User: What surface of the target does this antibody Fv cover?

The target, a DUF1579 domain-containing protein from Pseudomonadota: MSQPKFFPGSKARIAVGAALLALLPFSTQAQQPAASAFERLKGLAGEWIDSDGAFGMKDQVAVTYRVTGAGSAVVETLFAGTPHEMVTVYHRDGSDLVLTHYCAAGNQPRMRARAIEGNRVTFRFDGGSNLDAAKDGHMHDGWIEFISDSELRAQWNGWSKGKPSEHSPRFQLTRKRS

The starting heavy and light chains: VH: QVQLVQSGAEVKKPGASVKVSCKASGYNFNRYAMHWVRQAPGQGLEYMGWILPIFDIINYAQKFQGRVTMTRDTSISTVYMEVRRLRSDDTAVYYCATGPPELAVWGQGTLVTVSS VL: DIVMTQSPSSLSASVGDRVTITCRASQNVDDKLHWYQHEPGKAPKLLIYAASNLAGGVTSRFSGSGSGTDFTLTISTLQPEDFATYYCLQLLYNPLTFGGGTKVDIK

In silico complex, binder last:
Amino acid sequence: MSQPKFFPGSKARIAVGAALLALLPFSTQAQQPAASAFERLKGLAGEWIDSDGAFGMKDQVAVTYRVTGAGSAVVETLFAGTPHEMVTVYHRDGSDLVLTHYCAAGNQPRMRARAIEGNRVTFRFDGGSNLDAAKDGHMHDGWIEFISDSELRAQWNGWSKGKPSEHSPRFQLTRKRS
Amino acid sequence: QVQLVQSGAEVKKPGASVKVSCKASGYNFNRYAMHWVRQAPGQGLEYMGWILPIFDIINYAQKFQGRVTMTRDTSISTVYMEVRRLRSDDTAVYYCATGPPELAVWGQGTLVTVSS
Amino acid sequence: DIVMTQSPSSLSASVGDRVTITCRASQNVDDKLHWYQHEPGKAPKLLIYAASNLAGGVTSRFSGSGSGTDFTLTISTLQPEDFATYYCLQLLYNPLTFGGGTKVDIK
């Protein structure tokens, strides 16, 4: 908090009783964003159509989501059945929301939610396996936006040689009705 | 129909660079990697690497790491493959290939001749 | 890198013969193996994908079998147009790797 001077003296006394009420809403809001975002990710289970053609598969299934780990993880699959099939696994880590991307480039970048604002989750780079972020090409950051139960937007940004790649494609996906 | 059309033959001197283009038509440009394969005279097929255009993800065979650069222009569905510091043993026909299924659709080939 | 060893490196056969070409991978590649026909002056042509599936437009006298490390391409009744070099390709591990090829000469 850039202005961290909340009111330390004013909160102490009356807030014991009001703090019980204030703690309930505050505690719920402090933990809700990551838990709520993960529940929304679990709600993605199923098949999703490339509605704007960004995957080169306009009006075809481009992405699938599956819940695994007894409800503890969400698996996203791209380009299934090809040599460049990619998987991203989302899970909670305490109060955090984390992903690991299993890239066709042969590396495993990890990201953590940096911001969860309204319907958008923004991820930041958090290291990974089999990559030197200053040298190797890798997926670095991005965001997912939950437009509705049947509409999703996302952007995933690659880096190379320690800098963002020239292109940062955006995707618009719609749920395939079953 | 997926088609791959490559740029024309090139004659280069040792030490120069060559950039071969591969233009895709149809809907597969982002769905499948674009692979590059070459064949030197009297030799077998040699795999060079692939680029996945949508994310600019590239995998080079180790022999070519550091001398070959693959790029793409998604607005015209075109992949480029550049070989730098050419040697006479880089004389070959260079092919691009894509799916479906993977490496089913091939470009017509581009002869690159490196001679002093 | 996965080494793909083809046998034989060359052979001569008569029209009507049954031809068998083998490909051995240095480690398990599941069924991620393709077979190609390559004629001089033309692009390679996919014959068999995923070890045993006939590619579209390819004559049924070509067949593929095997999985894991040992694979076979069979031409049941050799025709004059089958004069070519044949390659296997593994697609499970990067980099993808071709076999050394089998040249089929028609007597």

Expert: It covers loops and strands around target Phe79, Pro83, His84 and Met86, a largely nonpolar patch. Numbering is sequential along each chain. All structures and outcomes here are computed, with the interface assessed in models rather than measured.

User: What happens with methionine in place of heavy Arg31 and histidine in place of heavy Glu102?

Expert: The mutant ranks about the same, so the parent sequence stays. The pose shifts: Met31 lies against target Phe79, Thr82 and His84, giving up arginine's contact with Met57 and backbone hydrogen bond to His84. Heavy position 102 moves from target Pro83 to His84. Gains and losses may cancel.

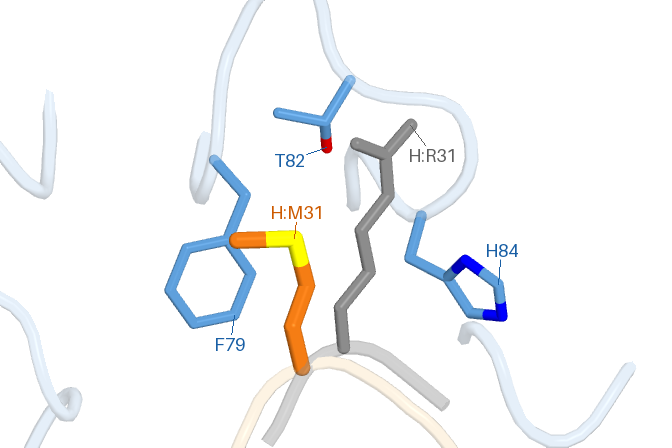
Methionine in place of heavy Arg31 near target Phe79, Thr82 and His84, with the old side chain gray, the new orange and the target blue. Only one of the repeated predictions is pictured each time, with dashes for its possible hydrogen bonds; the discussion ignores those that don't recur across predictions.

User: And phenylalanine in place of heavy Tyr27, with alanine in place of light Leu91?

Expert: Predicted binding is weaker, and both are dropped. Neither ring at heavy position 27 holds a target contact. Leu91 rests on target Pro83, which the short alanine misses, a plausible cost, though the swaps aren't separated.

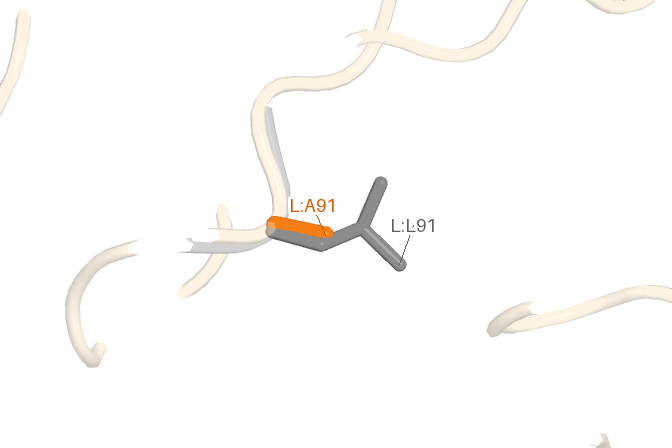
Alanine in place of light Leu91.

User: How about serine in place of heavy Asn28 and isoleucine in place of heavy Met34?

Expert: This mutant ranks better and becomes the parent sequence. Neither position steadily touches the target, before or after. The backbone of heavy Ile54 gains a hydrogen bond to target His167, so the effect may be indirect.

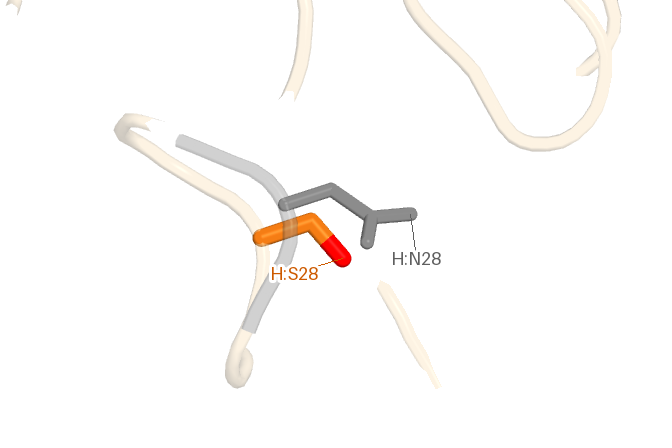
Serine in place of heavy Asn28.

User: What about leucine in place of heavy Tyr32 and valine in place of light Asn94?

Expert: The ranking is essentially unchanged, and neither is kept. Leu32 only grazes target His84, as tyrosine does. Val94 still brushes target Pro83 but no longer Ala104. Heavy Ile54 loses target Phe79 and the His167 bond, at little apparent cost.

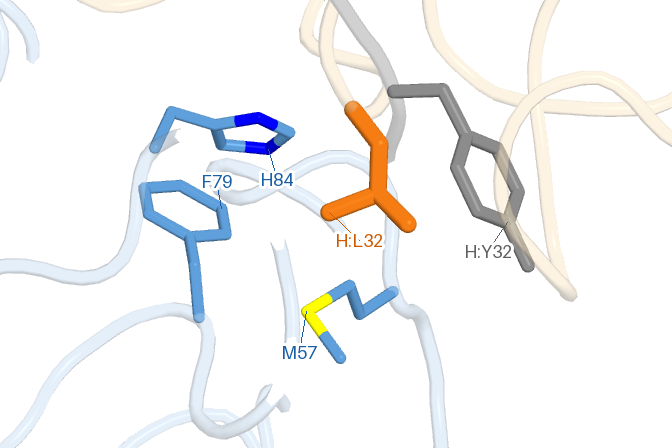
Leucine in place of heavy Tyr32, near target Met57, Phe79 and His84.

User: Lysine in place of heavy Ile58, and lysine in place of light Leu92?

Expert: The mutant is predicted to bind better, and both swaps join the parent sequence. Heavy position 58 skims target Ala105 either way, and light position 92 has no lasting contact. Heavy Ile57 gains target Met139, while other contacts disappear. Lysine suits water-exposed sites, but the contacts leave the gain unexplained.

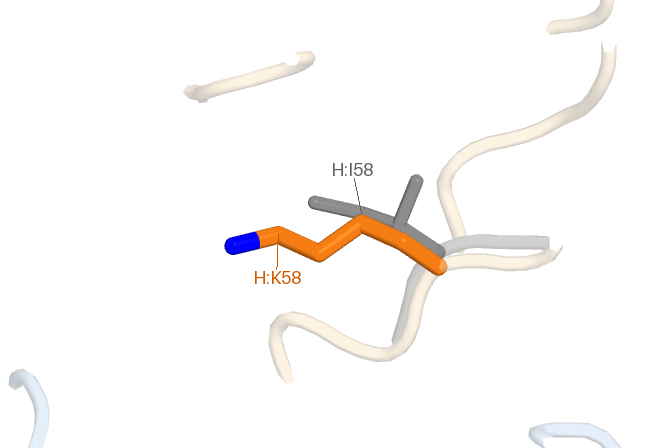
Lysine in place of heavy Ile58.

User: What of lysine in place of heavy Arg31, with arginine in place of light Lys32?

Expert: It ranks worse, so neither carries forward. Arg31 touches target Gly56 and Met57; lysine keeps only Gly56. Light Arg32 turns a glancing contact with target Gly81 into packing and a hydrogen bond to its backbone. That may not offset heavy Asn30 losing its bond to target Ala54, and heavy Ile57 losing Met139.

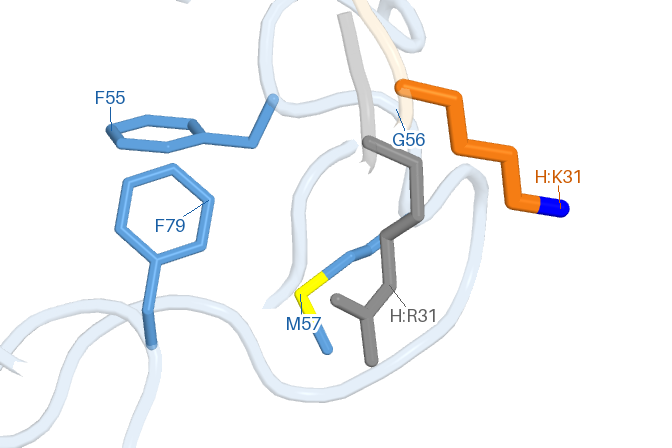
Lysine in place of heavy Arg31, near target Phe55, Gly56, Met57 and Phe79.

User: And arginine in place of heavy Asn59, plus arginine in place of light Leu91?

Expert: Predicted binding is about level, leaving the parent sequence as it is. Arg59 keeps asparagine's hydrogen bond to the target Ala104 backbone and adds packing there and on Ala105. Arg91 retains target Pro83 and bonds to the Gly81 backbone. Losses may balance this: heavy Ile57 leaves target Met139, and light Leu96 leaves Pro83.

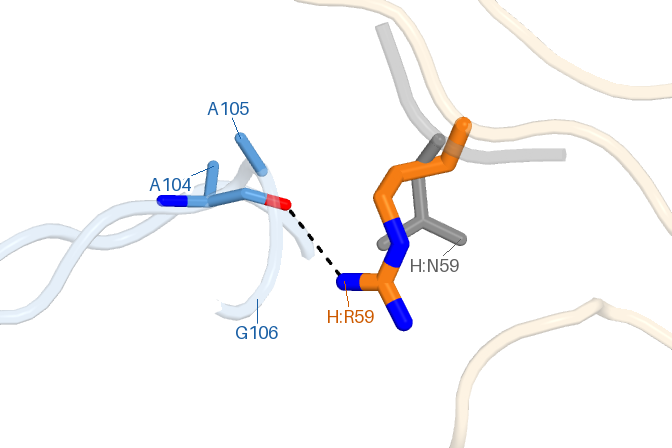
Arginine in place of heavy Asn59, near target Ala104, Ala105 and Gly106.

User: How do tyrosine in place of heavy Ile57 and methionine in place of light Leu96 fare?

Expert: The mutant is predicted to bind worse and is set aside. Tyr57 keeps isoleucine's contacts with target Met86, Cys103 and Ala105 but loses Met139. Heavy Phe55 also loses target Phe55 and Met139, suggesting that the bulkier ring unsettles its neighbors. Light Met96 meets target Pro83, as leucine does.

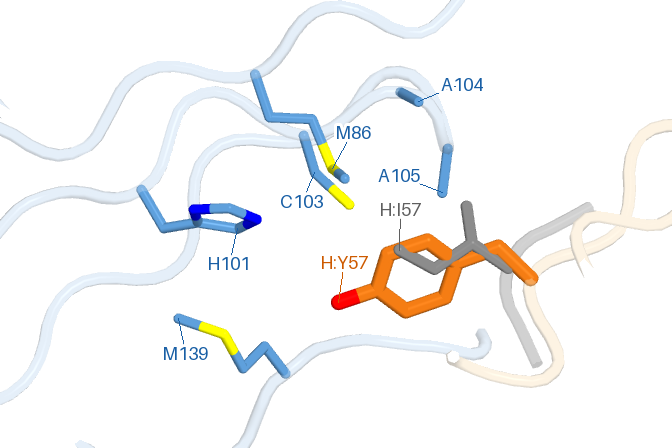
Tyrosine in place of heavy Ile57, near target Met86, Cys103, Ala105 and Met139.

User: What follows from lysine in place of heavy Phe55 and glycine in place of light Lys32?

Expert: Predicted binding is far weaker, and the pair is discarded. No reliable pose emerges. In the parent sequence, heavy Phe55 nestles among target Phe55, Leu78, Phe79, Met86, Met139 and Phe171, while light Lys32 only brushes Gly81. Putting a charge into that oily pocket is the likelier cause.

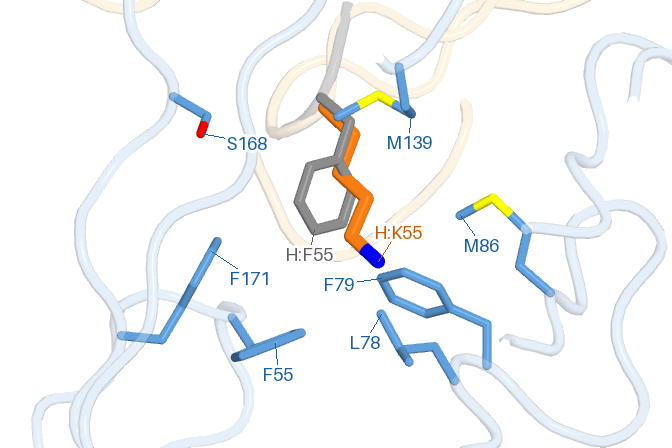
Lysine in place of heavy Phe55, laid onto the earlier pose near target Leu78, Phe79, Met86 and Met139.

User: Leucine in place of heavy Arg31, with isoleucine in place of light Leu96?

Expert: This ranks far worse; neither stays. Leu31 keeps target Gly56 but loses Met57, Ile96 still meets target Pro83, and heavy Ile57 loses Met139. Such modest changes don't explain so large a drop.

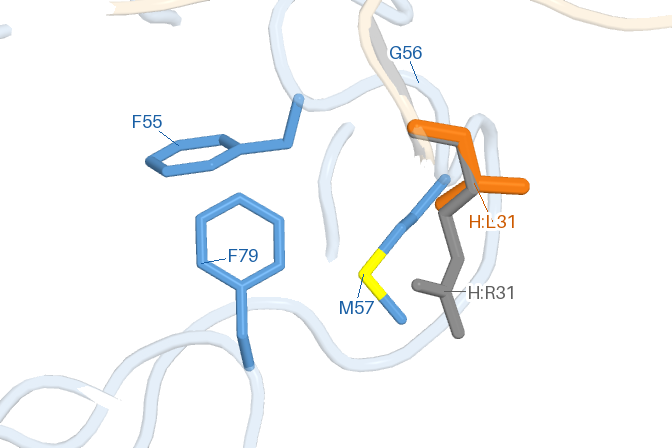
Leucine in place of heavy Arg31, near target Gly56 and Met57.

User: What about lysine in place of heavy Arg31, arginine in place of light Lys32 and serine in place of light Asn53?

Expert: Predicted binding weakens, so the parent sequence stands. Lys31 keeps target Gly56 and Met57 and adds a backbone hydrogen bond to His84. Arg32 settles against target Gly81, and light position 53 remains out of contact. Heavy Asn30 again loses its bond to target Ala54, a possible shared cause.

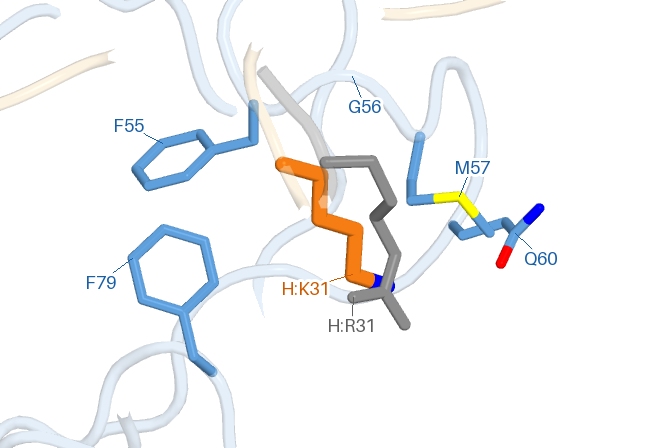
Lysine in place of heavy Arg31, near target Gly56, Met57 and Gln60.

User: And leucine in place of heavy Pro53, aspartate in place of heavy Ala104 and arginine in place of light Lys32?

Expert: The mutant ranks better, and all three enter the parent sequence. Neither heavy position makes steady contact, old or new, while light Arg32 presses more closely on target Gly81. Heavy Tyr32 takes over target Gly56 and Met57 from heavy Arg31 and gains Phe79. Removing a rigid proline may let the loops resettle, but no swap can be credited alone.

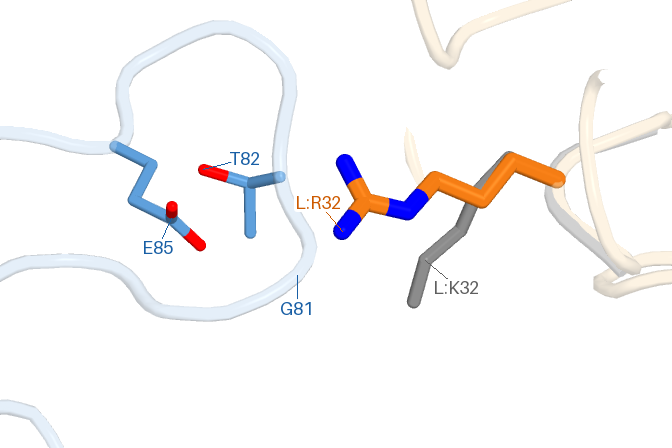
Arginine in place of light Lys32, near target Gly81, Thr82 and Glu85.

User: How about aspartate in place of heavy Tyr32, tyrosine in place of heavy Leu52 and valine in place of heavy Phe55?

Expert: It is predicted to bind far worse, and none is kept. The model finds no dependable pose. All three original residues touch target Phe79, and Tyr32 and Leu52 also meet His84. Aspartate adds charge, tyrosine may crowd the site, and valine probably underfills the pocket; any could be responsible.

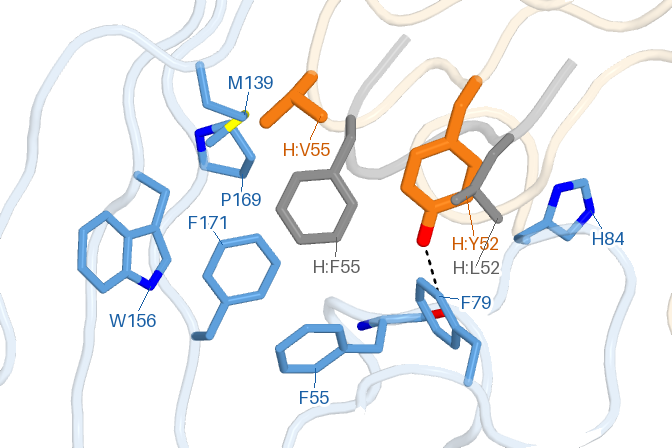
Valine in place of heavy Phe55 and tyrosine in place of heavy Leu52, near target Phe79, His84 and Met139.

User: And lysine in place of heavy Arg31, lysine in place of heavy Glu102 and valine in place of light Leu96?

Expert: The ranking hardly moves, so the parent sequence remains. Where Arg31 now only skims the target, Lys31 meets Gly53 and Ala54 and bonds backbone to backbone with Gly56. Lys102 gives up glutamate's contact with target Pro83 and hydrogen bond to His84, perhaps cancelling that gain. Val96 keeps Pro83.

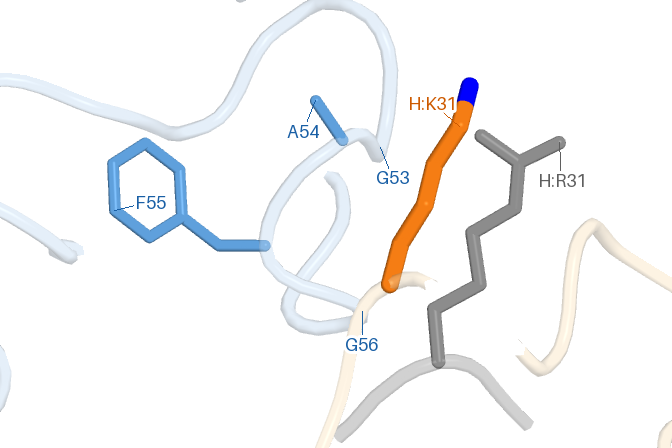
Lysine in place of heavy Arg31, near target Gly53, Ala54 and Gly56.

User: Which design is best overall, and what does this target want?

Expert: The best carries heavy Ser28, Ile34, Leu53, Lys58 and Asp104, with light Arg32 and Lys92. It ranks far better than the start, with a confidently modelled interface.

Its sequence: VH: QVQLVQSGAEVKKPGASVKVSCKASGYSFNRYAIHWVRQAPGQGLEYMGWILLIFDIKNYAQKFQGRVTMTRDTSISTVYMEVRRLRSDDTAVYYCATGPPELDVWGQGTLVTVSS VL: DIVMTQSPSSLSASVGDRVTITCRASQNVDDRLHWYQHEPGKAPKLLIYAASNLAGGVTSRFSGSGSGTDFTLTISTLQPEDFATYYCLQLKYNPLTFGGGTKVDIK

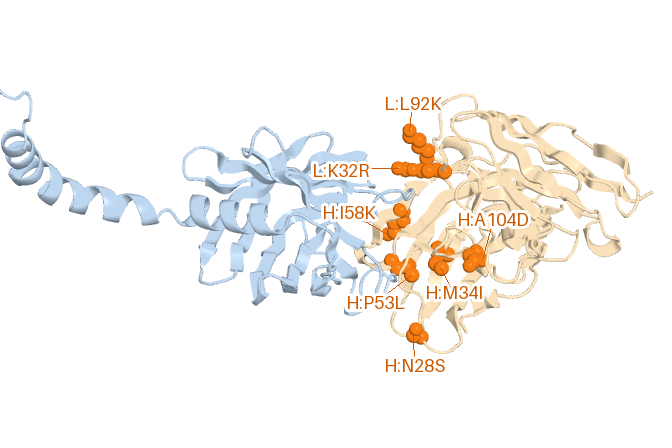
The final complex, with the target pale blue, the binder pale orange and the changed side chains as orange spheres.

The predictions favor a nonpolar heavy-chain core: aromatic Phe55 in the pocket around target Leu78, Phe79, Met86 and Met139, flanked by aliphatic Leu52, Ile54 and Ile57. Heavy Tyr32 and Trp50 lay rings against target His84, and heavy Glu102 hydrogen-bonds to it. Target Pro83 appears to suit side chains long enough to reach it, such as light Leu91 and Leu96.

They disfavor mutants with a charged or small residue at heavy position 55, tyrosine at heavy 57, leucine at heavy 31 or alanine at light 91, though each comes with other swaps. The predicted gains all leave the core residues intact and change their surroundings.